Antibody Fv design against an Elusimicrobiota integrase DNA-binding domain protein

The target was an integrase DNA-binding domain-containing protein from unclassified Elusimicrobiota, and the sequence used may be only one domain of it.

Target sequence: MGHFFRSNYLDLNDRLKARLKELPRGSILKRRIGRHEYFYLKVRDGNRVRSRYLGKKKPEEMEKAIKERRLLKQQLKEVEGNMKLLARLEKRRNRGRAVSKAPKAL

Starting Fv: VH: EVKLEESGGGLVQPGGSMKLSCAASGFTTRFYPFDWVRQSPEKGLEWVAEIGTKNDDFATNYAESVKGRFTISRDDSRSVVYLQMNNLKPEDTGIYYCTGMQTYYWGQGTTLTVSS VL: DIVLTQSPASLAVSLGQRATISCRASESIPEEGEEDRNWFQQKAGQPPKFLIYAEDDLVSGVPARFSGSGSGTDFSLIIHPVEEDDTAVYFCQQGSPGSFTFGGGTKLEIK

Folding the sequences together gives this model.
């Protein structure tokens, strides 16, 4: 049971991590200069928030990507939690076997 | 790690043409604008051109000294930015840098020499 | 277009002392544009590197001995104490979206 499901979680974990690296985090800021509007990505850099210029139109694709990143990050936490649970359960089962000289018939 | 790598520079005669390429990696390039900046001993650092994202309809801007002669473009599927340079003049001689995220990242540069 | 005038064009400073590089804009730089006034460092044979963001914010990894200040048409880069690794050319930049200009550069040498 644990070997098959853990292998599938490891593959999913790797795919989630790869996708997360491609997706932006932060929030969208609009700045008005005269008659023109400019859009920036606000990103945390240590104790400061930096702005990175995106363009003159509301960046709808980036907004969707930020939301997707949040969802995938939550999914990754669930996968990692499941992997830790499975590893703990297998560790407890193996410790029980090591205490007994022979496996008990179950 | 972010990398910008320019190529395509070389020696060209006045009136000639050259196309520069910038290969970008280490970030999702389609989300960000790109710029070309050039450097010469006579003029120092000089902004040349800007290209916006698909969301911004790939809007472009050019320095007055290159308008009508230079064309910036991008191919997001290959993560490459281009600078097509036509009717080249000796004053276009310099090191051309690809920059990303409003000059936050710089490539190593590629040298263009316009001389007879 | 805003013209940036750097001074001095070159500067020789003893190790451990203070270097001050000035940048003056031809017009007042409008708004609260922290992103509008930047400094770059260029060492021999290398591309420029972003040094100070938005007038006085250090880029991650830049030593605390670098600082910036300014008001109105004037802003400055301060290096204190100066170290041998600081030998470079320094450029100021004014960079509103769609318009970037650079100062002429200041060569810093350690005597």

H: and L: mark the binder's heavy and light chains, and residues without a prefix belong to the target. Numbering is sequential along each chain, rather than by an antibody scheme. Every structure here is a model, and each gain, loss or lack of effect is a computational estimate, not a measurement.

The site comprised strands rich in basic residues (including Arg31, Arg48, Arg50 and Arg52), a loop from Lys56 to Pro59, and a mainly helical patch around Glu22, Pro24, Glu61, Met62 and Ala65. In the starting model, CDR-H1 lay against that patch, CDR-H2 followed the loop, and CDR-H3 and the light chain faced the strands. Each trial made one replacement in the parent, meaning the best design up to that point, and was compared with it.

Trial 1. L:Glu32→Arg in CDR-L1 was predicted to be beneficial. The glutamate had no stable contact with the target, whereas the arginine lay against Ile33 and Tyr40 and formed a backbone hydrogen bond with Arg31. L:Asp56 also gained a salt bridge to Arg48. Arginine's long aliphatic stem suits hydrophobic and aromatic neighbours, which may explain its fit on an otherwise basic surface. This variant became the parent.

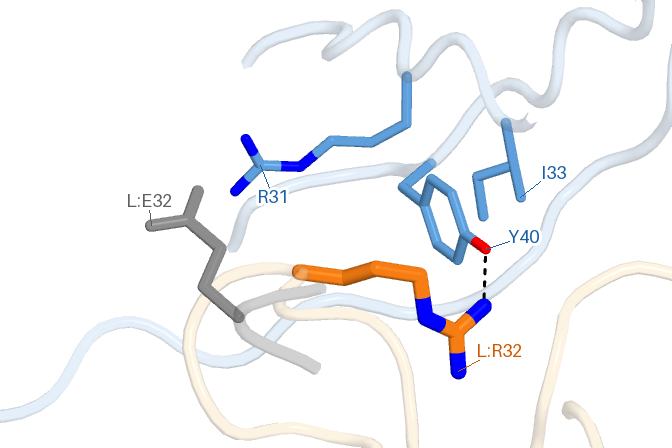
L:Glu32→Arg beside Arg31, Ile33 and Tyr40, with the old binder laid onto the new pose and the old side chain in gray, the new one in orange and target residues in blue. The close-ups each come from a single predicted structure, whose polar contacts are dashed; some don't hold up in repeat predictions, and the text doesn't count them.

Trial 2. H:Thr28→Tyr in CDR-H1 was computed to be strongly unfavorable. The threonine had hydrogen-bonded to the backbone of Glu22, and with tyrosine the complex could not be modelled reliably. A large ring may not fit so close to the target's main chain. The parent was kept.

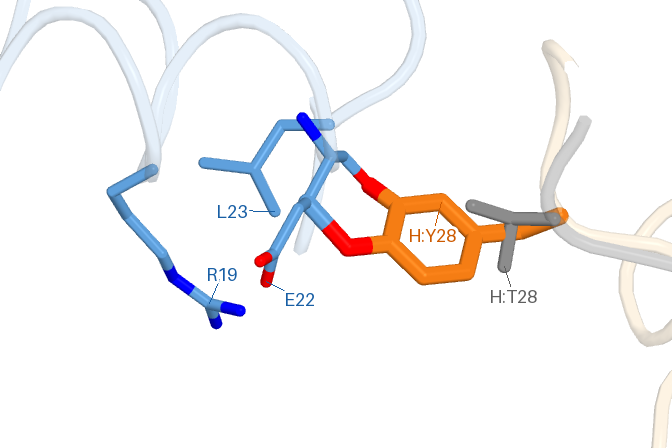
H:Thr28→Tyr with Arg19, Glu22 and Leu23.

Trial 3. H:Asp56→Asn in CDR-H2 was predicted to be neutral. Asparagine retained the hydrogen bonds to the backbone of Lys56 and Lys57, and rested against Lys57 instead of Gly55. H:Tyr32 lost contact with Leu54, and H:Asn55 lost its bond to the Lys57 backbone. Hydrogen bonding seemed to matter more here than charge. The aspartate stayed.

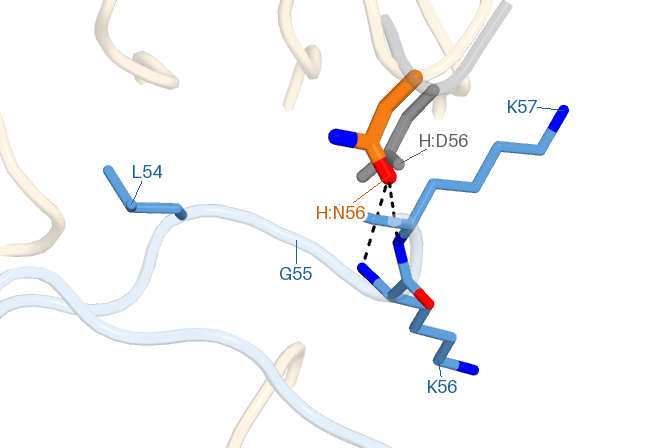
H:Asp56→Asn with Leu54, Gly55, Lys56 and Lys57.

Trial 4. With L:Pro97→Trp in CDR-L3, the Fv was much less likely to bind, by the model. Proline had sat against Tyr38, but the variant had no dependable placement on the target. The indole may have been too large, or the loop may have needed proline's rigidity. The replacement was dropped.

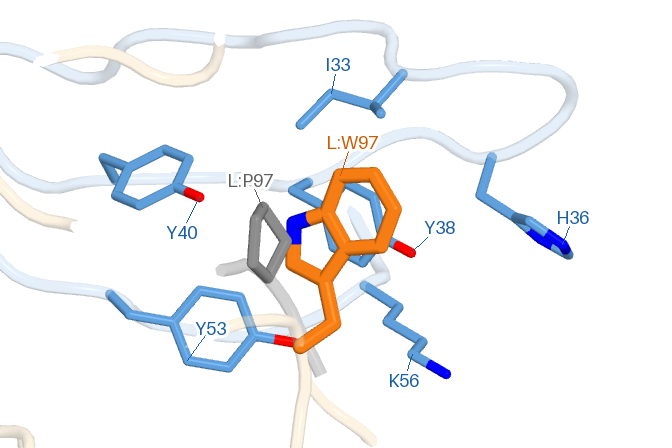
L:Pro97→Trp, laid onto the parent's pose, with Ile33, His36, Tyr38, Tyr40, Tyr53 and Lys56.

Trial 5. H:Asn55→Leu in CDR-H2 was predicted to be highly deleterious. Asparagine had touched Pro59 and hydrogen-bonded to the backbone of Lys57, Lys58 and Glu60. The leucine variant gave no trustworthy complex. Leucine is similar in size but has no polar groups to offer an exposed main chain, a likely reason for the loss. The parent stood.

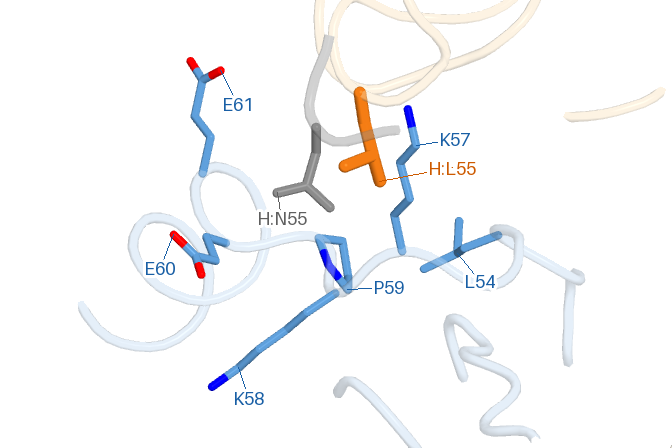
H:Asn55→Leu with Leu54 and the stretch from Lys57 to Glu61.

Trial 6. The replacement H:Tyr104→Asn in CDR-H3 was computed to be unfavorable. Tyrosine had lain against Arg52, while asparagine only grazed Arg50. The pose shifted, and the contacts of H:Tyr32 with Leu54, H:Asp56 with the Lys57 backbone and H:Gln102 with Tyr53 disappeared. A short, uncharged amide apparently offered the arginines too little in exchange for the ring. It was not adopted.

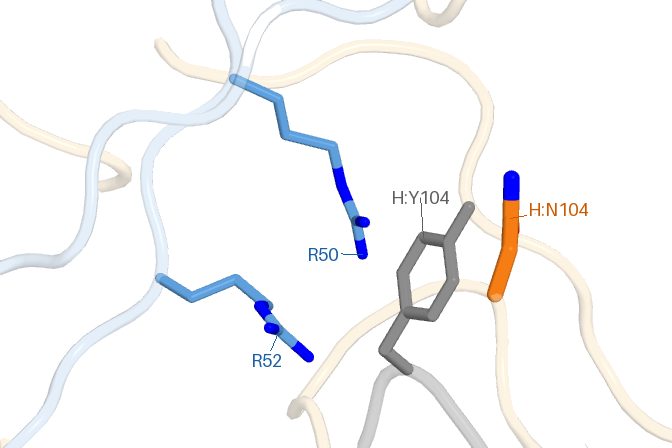
H:Tyr104→Asn with Arg50 and Arg52.

Trial 7. L:Pro97→Ala was predicted to be deleterious. Alanine lost proline's contact with Tyr38 and found no lasting substitute. L:Arg32 reached Tyr38 and L:Tyr53 reached Arg52, but H:Tyr32 left Leu54, H:Asp56 lost its bond to the Lys57 backbone, and the L:Asp56 salt bridge to Arg48 broke. Since both a larger and a smaller residue fared worse, proline's particular shape or stiffness probably mattered, and it was retained.

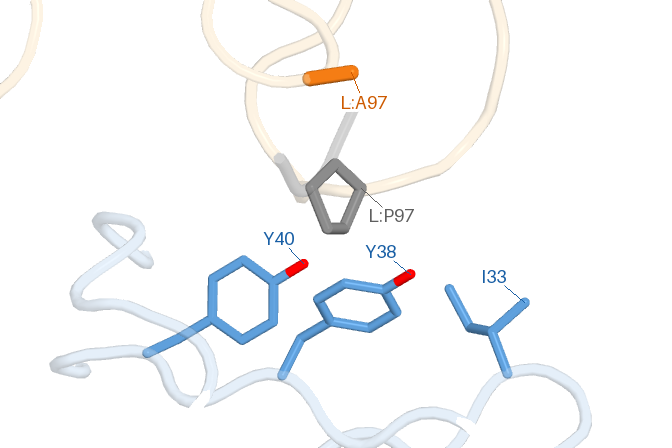
L:Pro97→Ala with Ile33, Tyr38 and Tyr40.

Trial 8. H:Arg30→Asn in CDR-H1 made the Fv far less likely to bind, by the model. Arginine had lain along Glu61 and formed a salt bridge with it, whereas asparagine made no persistent contact. It presumably lacked both the reach and the charge to engage this acidic part of the site. The parent was unchanged.

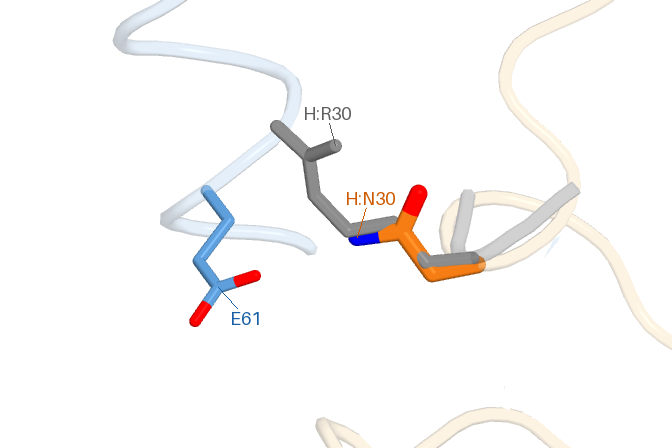
H:Arg30→Asn with Glu61.

Trial 9. H:Tyr104→Leu was computed to be unfavorable. Leucine still touched Arg52, though L:Asp56 lost its salt bridge to Arg48. The contacts explained the result only in part. One possibility was that an aliphatic group could not match a ring's attraction to arginine's positive charge. Leucine was not carried forward.

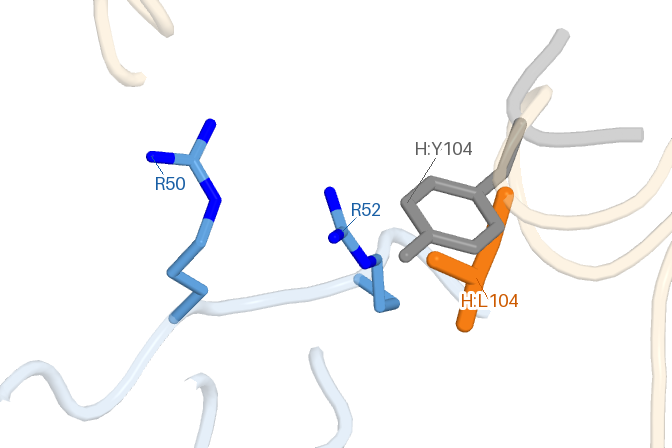
H:Tyr104→Leu with Arg50 and Arg52.

Trial 10. H:Tyr104→Asp was predicted to be beneficial. In place of the ring's contact with Arg52, the carboxylate formed salt bridges to both Arg50 and Arg52. L:Phe50 also met Arg50, while the bond from H:Asn55 to the Lys57 backbone and the L:Asp56 salt bridge to Arg48 were lost. The similarly sized asparagine had fared worse than tyrosine, which pointed to negative charge as the source of the gain. This design, also carrying L:Arg32, became the parent.

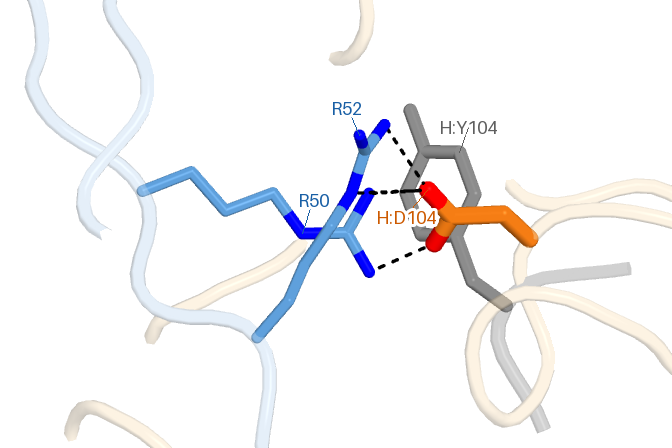
H:Tyr104→Asp with Arg50 and Arg52.

Trial 11. With H:Phe31→Trp in CDR-H1, binding was less likely, by the model. Tryptophan kept phenylalanine's contacts with Pro24, Glu61, Met62 and Ala65 and added a hydrogen bond to the Glu22 backbone, and H:Asp104 settled against Arg52. However, H:Asp56 lost its hold on Gly55 and on the backbone of Lys56 and Lys57. The larger ring may have been accommodated at the expense of CDR-H2. Phenylalanine stayed.

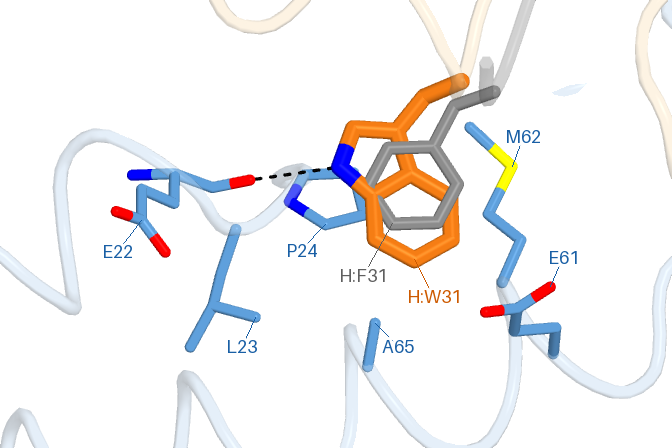
H:Phe31→Trp with Glu22, Leu23, Pro24, Glu61, Met62 and Ala65.

Trial 12. H:Thr28→Gly was predicted to be neutral. Glycine gave up the hydrogen bond to the Glu22 backbone and only brushed Lys21 and Glu22. That bond therefore seemed dispensable, supporting bulk as the problem with tyrosine in trial 2. The parent was kept.

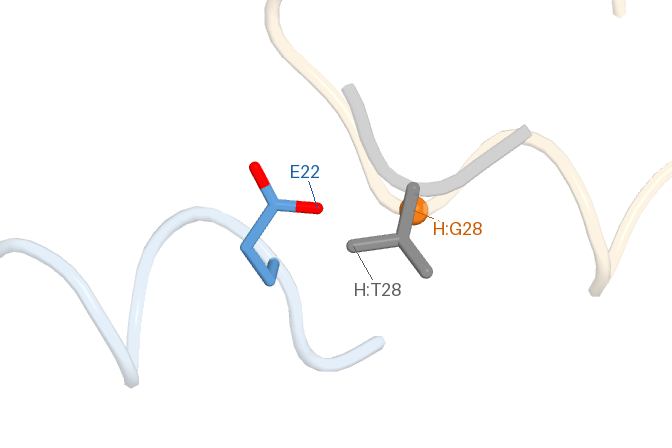
H:Thr28→Gly with Glu22.

Trial 13. H:Asp104→Gly was computed to be highly unfavorable. The salt bridges to Arg50 and Arg52 vanished, glycine held no regular contact, and the binder moved. H:Asp35 now paired with Arg52, H:Pro33 touched Arg52 and H:Tyr32 touched Pro24, but H:Asn55 and H:Asp56 lost hydrogen bonds to the backbone of Lys56, Lys58 and Glu60. The aspartate appeared to help set the whole pose, and it remained.

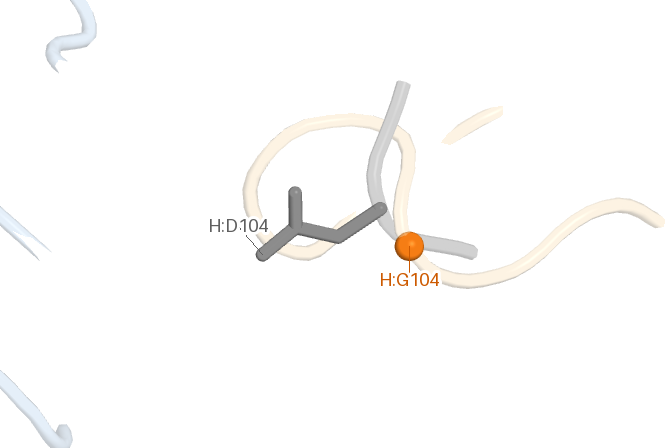
H:Asp104→Gly, with the old binder laid onto the new pose and no target residue near enough to be drawn.

Trial 14. For L:Glu31→Gln in CDR-L1, the predicted effect was neutral. Glutamate had only skimmed the target's Arg31, and glutamine had no consistent contact. L:Asp56 gained a backbone hydrogen bond with Arg48. A charge so loosely engaged probably contributed little. The replacement was not kept.

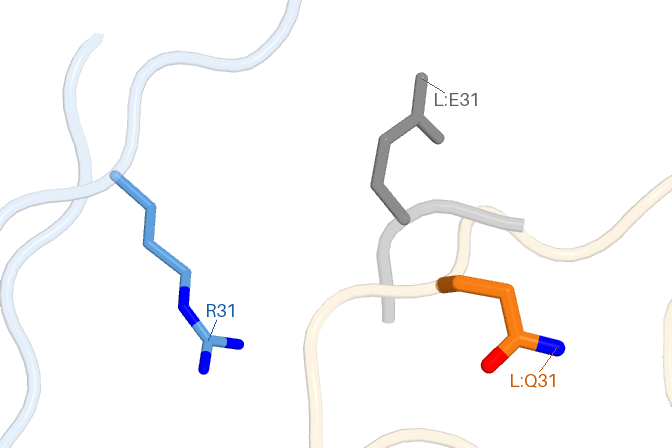
L:Glu31→Gln with the target's Arg31.

Trial 15. L:Asp57→Ser in CDR-L2 made the Fv more likely to bind, by the model. Aspartate had lain against Arg48 in a salt bridge, which serine exchanged for a hydrogen bond. L:Phe50 left Arg50, while L:Glu34 gained contacts with Arg31 and Tyr40 and a salt bridge to Lys42. The local exchange did not explain the gain, but the smaller residue may have let CDR-L1 settle against the strands. This variant became the parent.

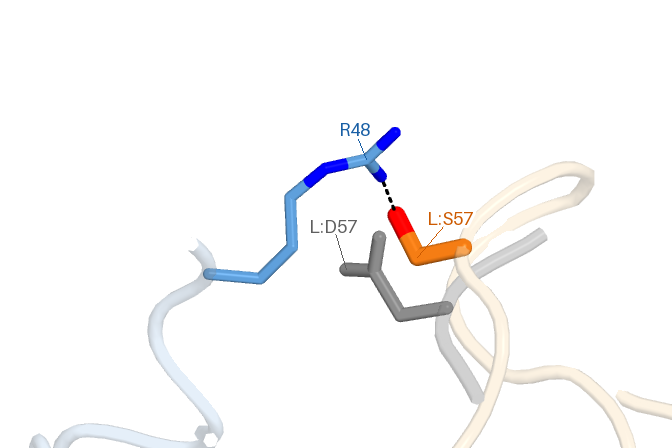
L:Asp57→Ser with Arg48.

Trial 16. H:Asn55→Trp was predicted to be strongly deleterious. Asparagine's hydrogen bonds to the backbone of Lys58 and Glu60 were lost. Tryptophan lay against Lys57, Pro59 and Glu61, and bonded to the backbone of Lys56 and Lys57 through its own main chain. H:Asp56 lost its bonds to that same stretch, and L:Glu34 its salt bridge to Lys42. As with leucine, a hydrophobic side chain seemed a poor substitute for the amide. The parent stood.

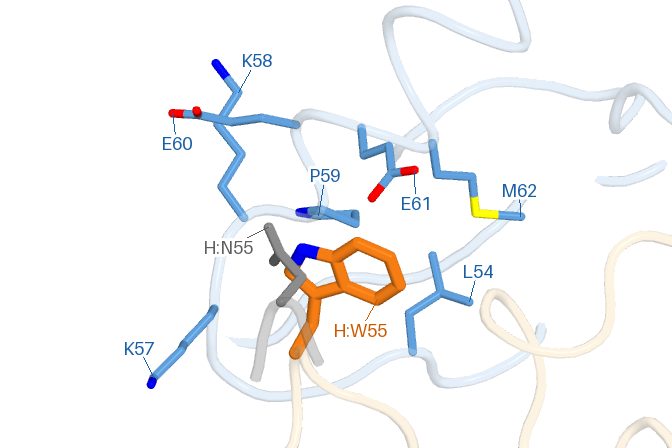
H:Asn55→Trp with Leu54 and the stretch from Lys57 to Met62.

Trial 17. H:Thr28→Gly, repeated in the newer parent, was again predicted to be neutral. The bond to the Glu22 backbone gave way to faint contact with Lys21 and Glu22. H:Arg30 also lost its salt bridge to Glu61 and approached the like-charged Arg19, which suggested that this bridge alone did not account for the large effect in trial 8. Threonine was retained.

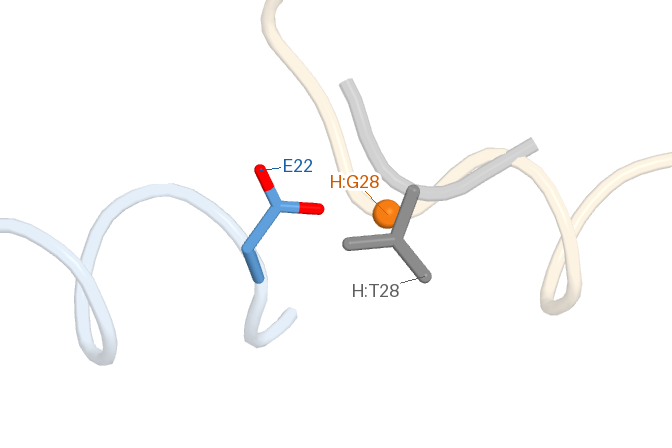
H:Thr28→Gly with Glu22.

The best design overall came from trial 15 and combined L:Glu32→Arg, H:Tyr104→Asp and L:Asp57→Ser. It was predicted to be far more likely to bind than the starting Fv, with moderate confidence in the modelled interface.

Final Fv: VH: EVKLEESGGGLVQPGGSMKLSCAASGFTTRFYPFDWVRQSPEKGLEWVAEIGTKNDDFATNYAESVKGRFTISRDDSRSVVYLQMNNLKPEDTGIYYCTGMQTDYWGQGTTLTVSS VL: DIVLTQSPASLAVSLGQRATISCRASESIPERGEEDRNWFQQKAGQPPKFLIYAEDSLVSGVPARFSGSGSGTDFSLIIHPVEEDDTAVYFCQQGSPGSFTFGGGTKLEIK

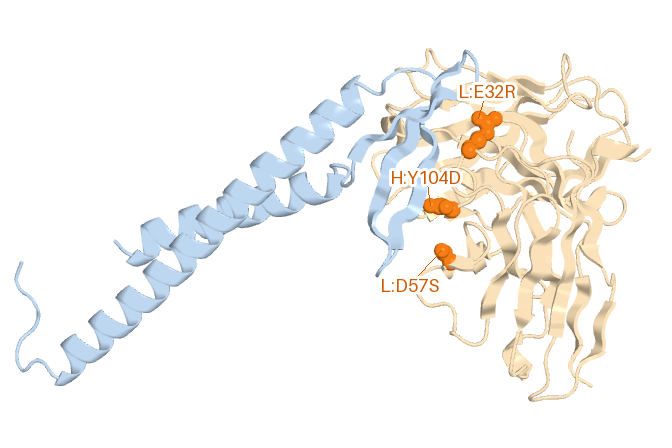
The whole final complex, with the target in pale blue, the binder in pale orange and side chains that differ from the start as orange spheres.

On the target's strands, the predictions favored a carboxylate at H:104 to pair with Arg50 and Arg52, a long side chain such as L:Arg32 against Ile33, and proline at L:97 beside the tyrosines. L:Glu34 and L:Glu35 supplied further salt bridges in the final model, though neither was varied. Negative charge was not favored everywhere: it made little difference at L:31, and serine was preferred to aspartate at L:57, opposite Arg48.

Along the Lys56 to Glu60 backbone, the predictions favored short polar side chains, with asparagine at H:55 and either aspartate or asparagine at H:56. At the helical patch they favored phenylalanine at H:31, arginine at H:30 near Glu61, and a small residue at H:28. The changes to avoid, by the model, were larger rings at H:28, H:31 or L:97, hydrophobic residues at H:55, shortening H:Arg30 or L:Pro97, and an uncharged residue in place of H:Asp104.